User: The target is the IIA subunit of a PTS system from Bacillota, possibly just one domain of it, and the binder is an 80-residue minibinder.

Target sequence: MTDRSKMSLEEISFQIILYAGNARSFSMEGIALAREKKFEEARKKIEDAESAFVEAHHFQTELLQTEANGEPITPSVLLVHAQDHLMTSMTVKELAAEIIFLHESK

Starting binder sequence: SLKEIRRRNFREQKAVIEYIIKDYRRRAKKNPKKRKALLRKIDAAEDLLNEIARSGDPDPDKLAELRARLFDIIREVNNR

Here is the predicted structure of the unmutated complex.
């Protein structure tokens, strides 16, 4: 057992909210750049969105592993908010990539 | 505009950060051993938040610093 590896539910929730929010924001920036025909910059923003989402997903995976190991997790409003950010950011990121492709194909 | 997108993202994060600051300030006041040091860290994080909020295009380096300060506070309070 190591003290350094254990994060509180509140810390994990906050990490998910911040990283997922950033992933969504980068995705929206990518779309905005594509509307201005700045496609290389738009693709870079999607790369930033992917990187941020990977971080958010990492923290979500820690929660699932904890629960799968038999340690129950009691949801909080903050955790529920984090789940909303995670799922909506994933959807926006994926759709943003398609929107950028459509703009570049015209 | 890109600045508008970043500002909206920051506004959403700011609301969550303000909630955490309020909650952890309350918790810090209940920790007589670490009270003074914790409140000083929380006040500094709040000052940085307000500095970032005054800008028209939030600085990514300052946002990263703010996040690090908040996680340090959360960890310190929860580890007692």
């Amino acid at each position: 057992m190591t003290d350094r590896s254990k994060m509180s539910l509140e810390e994990i929730s906050f990490q998910i909210i911040l990283y997922a929010g950033n992933a969504r924001s980068f995705s929206m920036e990518g779309i905005a750049l594509a509307r201005e025909k700045k496609f290389e910059e738009a693709r870079k923003k999607i790369e930033d969105a992917e990187s941020a989402f990977v971080e958010a997903h990492h923290f979500q995976t820690e929660l699932l592993q904890t629960e799968a190991n038999g340690e129950p997790i009691t949801p909080s409003v903050l955790l529920v908010h984090a789940q909303d950010h995670l799922m909506t950011s994933m959807t926006v990121k994926e759709l943003a990539a398609e929107i950028i492709f459509l703009h570049e194909s015209k | 505009s890109l600045k508008e997108i970043r500002r909206r993202n920051f506004r959403e994060q700011k609301a969550v950060i303000e909630y955490i600051i309020k909650d952890y300030r309350r918790r810090a006041k209940k920790n007589p051993k670490k009270r003074k040091a914790l409140l000083r860290k929380i006040d500094a994080a709040e000052d940085l938040l307000n500095e970032i909020a005054r800008s028209g295009d939030p600085d990514p380096d300052k946002l990263a610093e703010l996040r690090a300060r908040l996680f340090d506070i959360i960890r310190e309070v929860n580890n007692r």

What does the binding site look like?

Expert: It is a mostly helical surface. The target's Phe14, Ile17 and Leu18 form a hydrophobic patch, with acidic Glu10 and Glu11 on one side and Asn22, Ser25, Met28 and Glu29 on the other. The binder lays its first helix along this stretch, while its third helix covers the region from the target's Ser8 to Leu18. All structures and outcomes here are computed predictions rather than measurements, so real binding may differ.

User: What does Phe71Leu do to the starting design?

Expert: It gives a predicted gain, and this variant becomes the current lead. In the binder's third helix, Leu71 rests against the target's Phe14 and Gln15, just as phenylalanine does. The binder's Asn78 picks up packing with the target's Ser8, while its Val16 loses touch with Phe14. A smaller hydrophobic side chain may let the helix settle more comfortably.

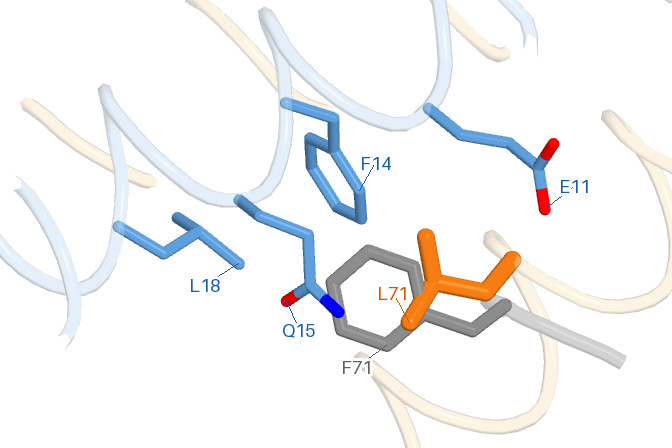
Phe71Leu beside the target's Glu11, Phe14, Gln15 and Leu18, with the old side chain gray, the new one orange and target residues blue. These views use one predicted model apiece and draw its polar contacts as dashes; the description keeps to bonds found in a majority of the models.

User: With Leu71 in place, how does Ile5Met fare?

Expert: Predicted binding is reduced. Ile5, early in the binder's first helix, nestles against the target's Ser25, Met28 and Glu29. Methionine keeps Met28 and Glu29 but misses Ser25, suggesting that a flexible, unbranched chain fits this spot less well.

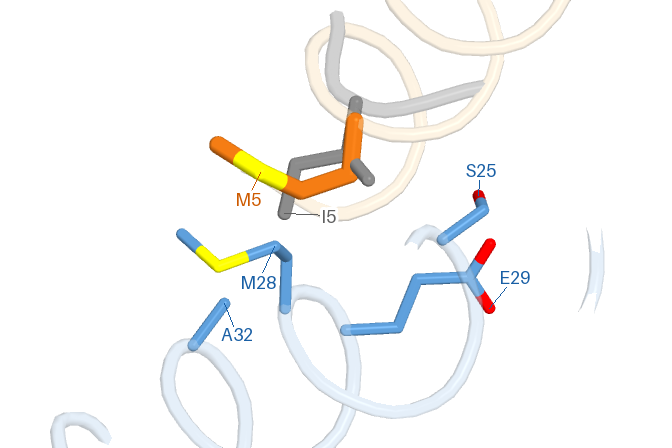
Ile5Met with the target's Ser25, Met28, Glu29 and Ala32.

User: What about Glu12Asp?

Expert: The calculation disfavors it. Glu12, in the binder's first helix, forms a salt bridge with the target's Arg24, whereas aspartate makes no lasting contact. The charge is the same, so the likely problem is reach: aspartate is one methylene shorter.

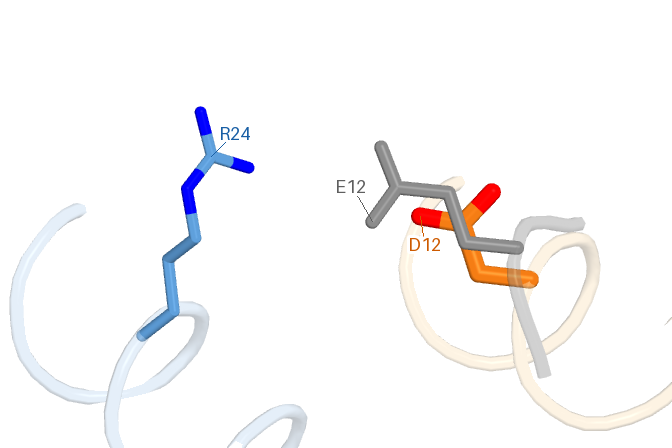
Glu12Asp and the target's Arg24.

User: How does Arg6Tyr turn out?

Expert: It brings a large predicted loss. Arg6, also in the binder's first helix, pairs with the target's Glu29 in a salt bridge, which neutral tyrosine cannot form. The variant has no reliably predicted placement on the target, so tyrosine's own contacts cannot be read.

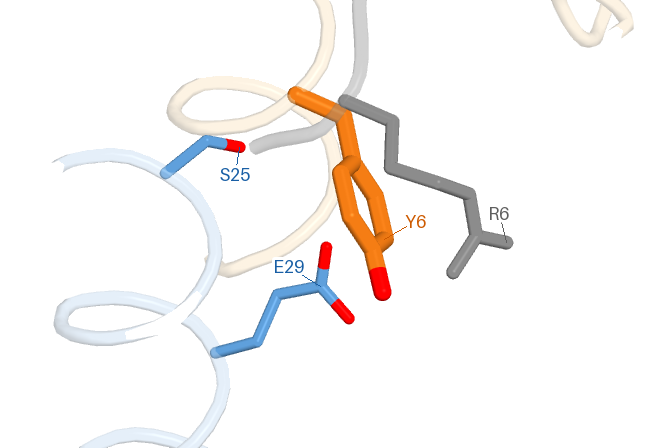
Arg6Tyr laid onto the earlier design's pose, with the target's Ser25 and Glu29.

User: And Arg6Asn?

Expert: Predicted binding is reduced. The salt bridge to the target's Glu29 disappears, and the short asparagine finds no stable partner. Along the same helix, the binder's Ile5, Asn9 and Gln13 lose their contacts with the target's Ser25, Asn22 and Leu18, respectively. The binder's Arg67 gains a hydrogen bond to Asn22, evidently without compensating. The salt bridge may help hold the first helix in position.

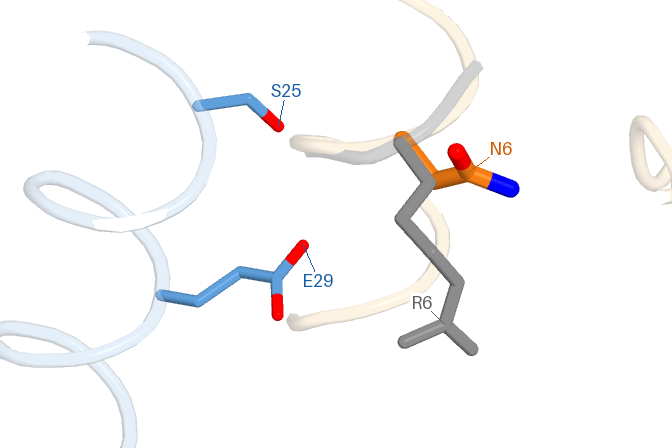
Arg6Asn near the target's Ser25 and Glu29.

User: What happens with Arg67Phe?

Expert: The result is a predicted loss. Arg67, in the binder's third helix, leans on the target's Leu18, and phenylalanine touches both Leu18 and Phe14. Meanwhile, the binder's Ile5 parts from the target's Ser25, Asn9 loses its hydrogen bond to Asn22, and Gln13 leaves Leu18. Extra hydrophobic contact at one position need not improve the whole interface.

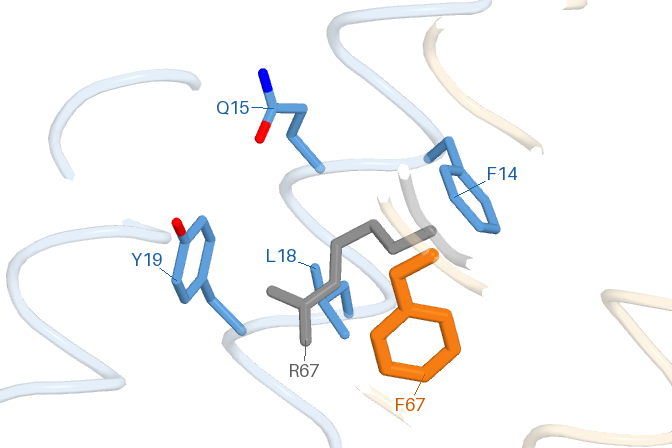
Arg67Phe among the target's Phe14, Gln15, Leu18 and Tyr19.

User: Does Glu18Lys make a difference?

Expert: Predicted binding is essentially unchanged, and the edit is not carried forward. Position 18 lies in the binder's first helix, but neither side chain keeps any contact with the target, which probably explains why reversing the charge is tolerated.

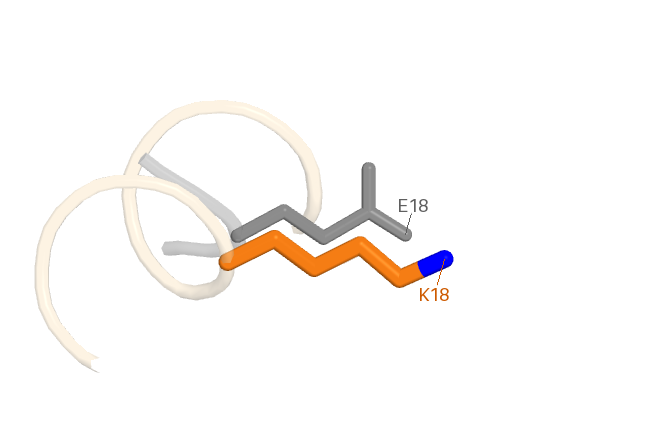
Glu18Lys, with no target residue close enough to be drawn.

User: What does the calculation make of Ile5Glu?

Expert: It disfavors the edit. Glutamate still lies against the target's Met28 and Glu29, but a hydrogen bond involving the backbone replaces isoleucine's packing on Ser25. That seems a poor trade, and placing an acid beside Glu29 may add repulsion.

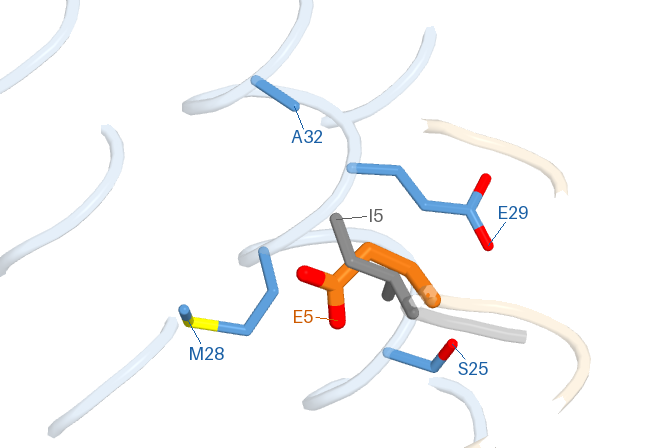
Ile5Glu beside the target's Ser25, Met28, Glu29 and Ala32.

User: And Ile5Pro?

Expert: It gives a predicted loss. Like glutamate, proline keeps the target's Met28 and Glu29 and swaps the Ser25 packing for a backbone hydrogen bond. Proline is uncharged, so the shared problem is more plausibly the loss of isoleucine's shape. Its ring can also strain a helix.

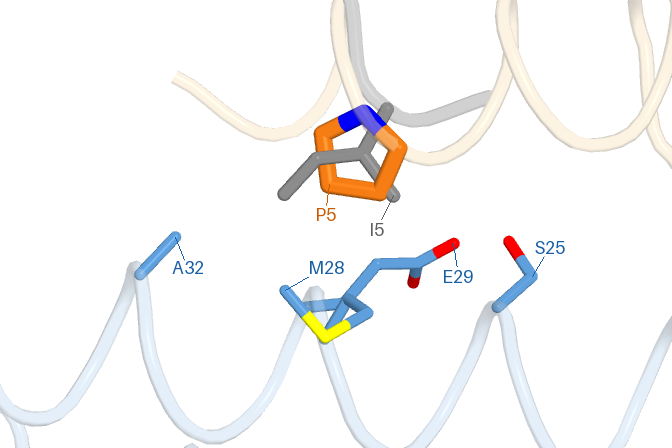
Ile5Pro with the target's Ser25, Met28, Glu29 and Ala32.

User: How does Ile20Leu compare with the current lead?

Expert: Predicted binding is improved, so the current lead now carries Phe71Leu/Ile20Leu. Both side chains reach from the binder's first helix to the target's Phe14, and the contacts alone do not explain the difference. Leucine branches farther from the backbone, which may suit the ring better, and it generally forms helices more readily.

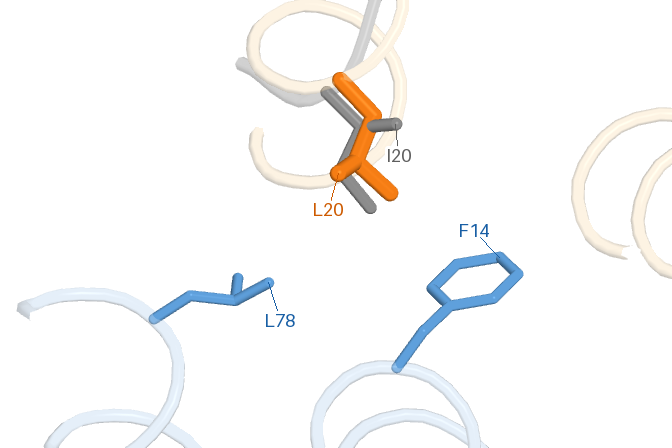
Ile20Leu with the target's Phe14 and Leu78.

User: What comes of Ile5Arg?

Expert: The calculation strongly disfavors it. Isoleucine's fit against the target's Ser25, Met28 and Glu29 gives way to a complex too uncertain to interpret. Although arginine could in principle pair with Glu29, a long, charged chain appears a poor substitute for a compact hydrophobic one.

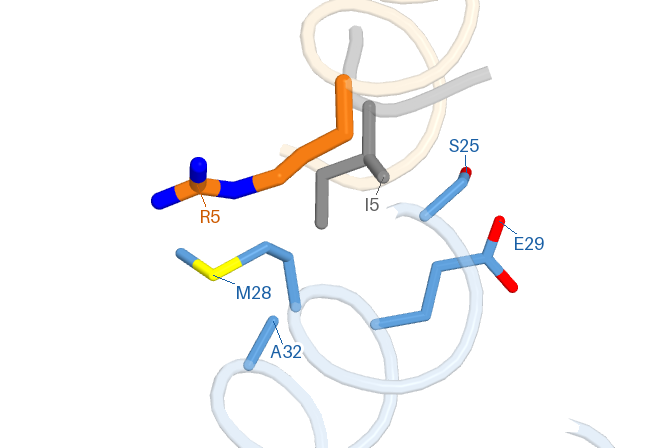
Ile5Arg near the target's Ser25, Met28, Glu29 and Ala32.

User: How about Arg6Leu?

Expert: Predicted binding is greatly reduced. Leucine cannot make arginine's salt bridge to the target's Glu29, and no dependable binding arrangement emerges. Aromatic, polar and aliphatic replacements all fall short here, pointing to arginine's charge and reach as the useful features.

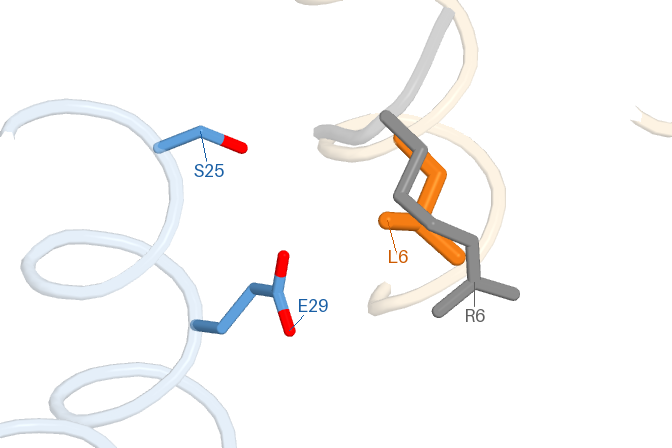
Arg6Leu with the target's Ser25 and Glu29.

User: What is the outcome for Ile5Gln?

Expert: A large predicted loss. Glutamine touches the target's Met28 and Glu29 but not Ser25. Farther along the helix, the binder's Asn9 loses its hydrogen bond to the target's Asn22, Gln13 comes off Leu18, and Ile17 comes off Phe14. A poor fit at position 5 may loosen much of the first helix.

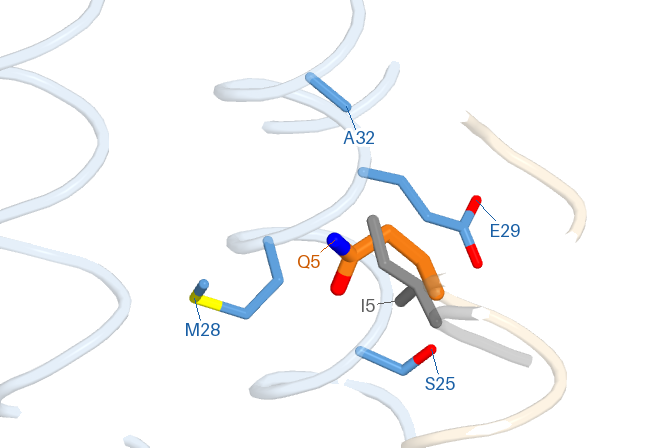
Ile5Gln beside the target's Ser25, Met28, Glu29 and Ala32.

User: And Arg67Leu?

Expert: This is disfavored by the calculation. Like phenylalanine, leucine keeps the target's Leu18 and adds Phe14, but this time no contacts are lost elsewhere. A disturbed first helix therefore cannot explain both results. Arginine's positive charge may suit this acidic target, though the contacts leave the reason open.

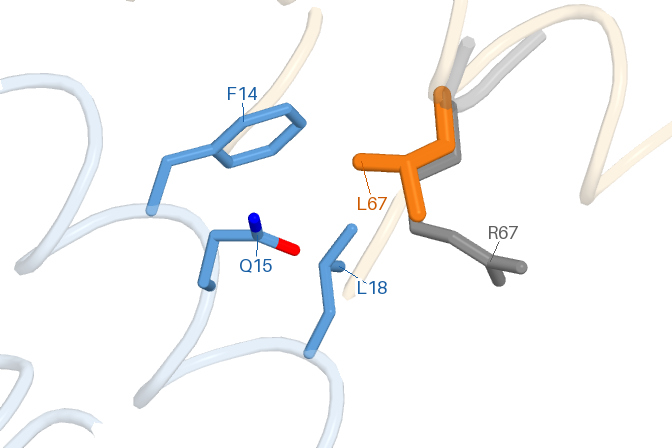
Arg67Leu with the target's Phe14, Gln15 and Leu18.

User: What does Leu70Ile do?

Expert: It produces a large predicted gain and joins Leu71 and Leu20 in the current lead. Either side chain, in the binder's third helix, sits against the target's Phe14. The new contact is elsewhere, with the binder's Tyr24 now packing against the target's Glu10. Isoleucine's branching may subtly adjust how the helices meet the target, but the contacts hardly account for the size of the effect.

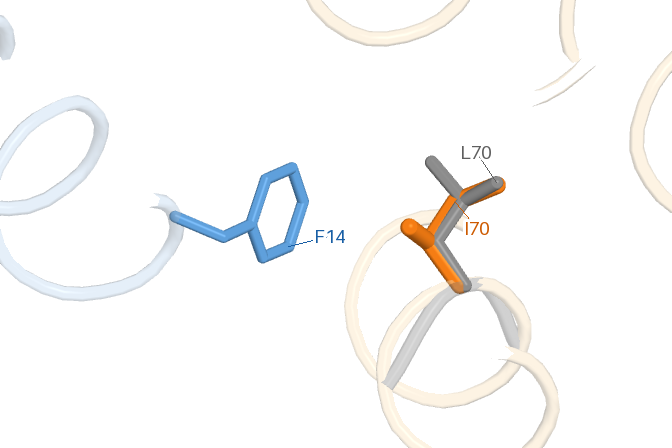
Leu70Ile and the target's Phe14.

User: How does Arg80Gln fare?

Expert: Predicted binding stays about the same, and the current lead keeps arginine. At the binder's C-terminal tip, Arg80 hydrogen-bonds to the backbone of the target's Lys6 and Met7 and lies against them and Ser8. Glutamine holds none of these contacts. Interactions between a chain end and a loop may be too mobile to contribute much.

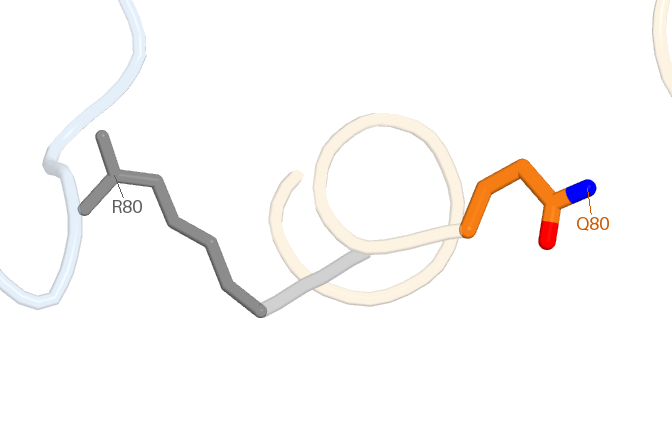
Arg80Gln with the old binder laid onto the new pose and no target residue close enough to be drawn.

User: What about Asp23Leu?

Expert: Predicted binding is reduced. Asp23, in the binder's first helix, lies near the like-charged Glu10 of the target, while leucine only grazes that residue. Removing a possible repulsion might seem helpful, so the contacts do not explain the loss. Aspartate may help position the binder's Arg27, one turn away, which forms a salt bridge with Glu10.

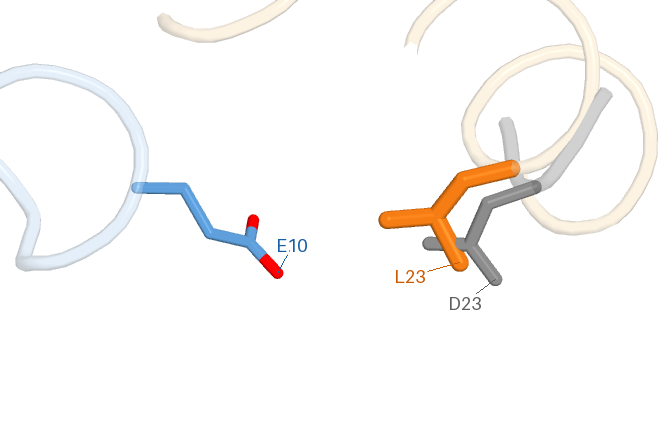
Asp23Leu and the target's Glu10.

User: Which design comes out best overall?

Expert: The one carrying Ile20Leu/Leu70Ile/Phe71Leu. It shows a large predicted gain over the start, and its interface is modelled with confidence.

Final binder sequence: SLKEIRRRNFREQKAVIEYLIKDYRRRAKKNPKKRKALLRKIDAAEDLLNEIARSGDPDPDKLAELRARILDIIREVNNR

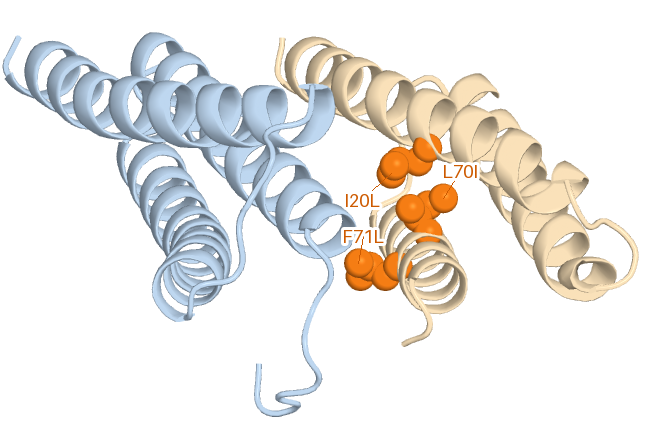
The whole final complex, with the target pale blue, the binder pale orange and the side chains that differ from the start as orange spheres.

User: So what does this target want from a binder?

Expert: The predictions favor closely fitted aliphatic side chains around the target's Phe14: leucine at binder positions 20 and 71 and isoleucine at 70, alongside Ile17 and Ile74. Each retained edit exchanges one hydrophobic residue for another against that ring, so shape appears to matter more than added bulk.

Toward the start of the first helix, they favor compact, branched Ile5 against the target's Ser25, Met28 and Glu29, and long, positive Arg6 paired with Glu29. Binder position 12 prefers an acid long enough to reach the target's Arg24. The modelled interface also includes hydrogen bonds from the binder's Asn9 and Gln13 to the target's Asn22, and salt bridges from Arg27 and Arg75 to Glu10 and Glu11, respectively, although no variant tests these directly.

The calculation argues against flexible, polar or proline replacements for the binder's Ile5, removing the charge at 6, shortening Glu12, and putting hydrophobic residues in place of Arg67 or Asp23. Binder positions 18 and 80 look more forgiving, each tolerating the edit tried with little change in predicted binding.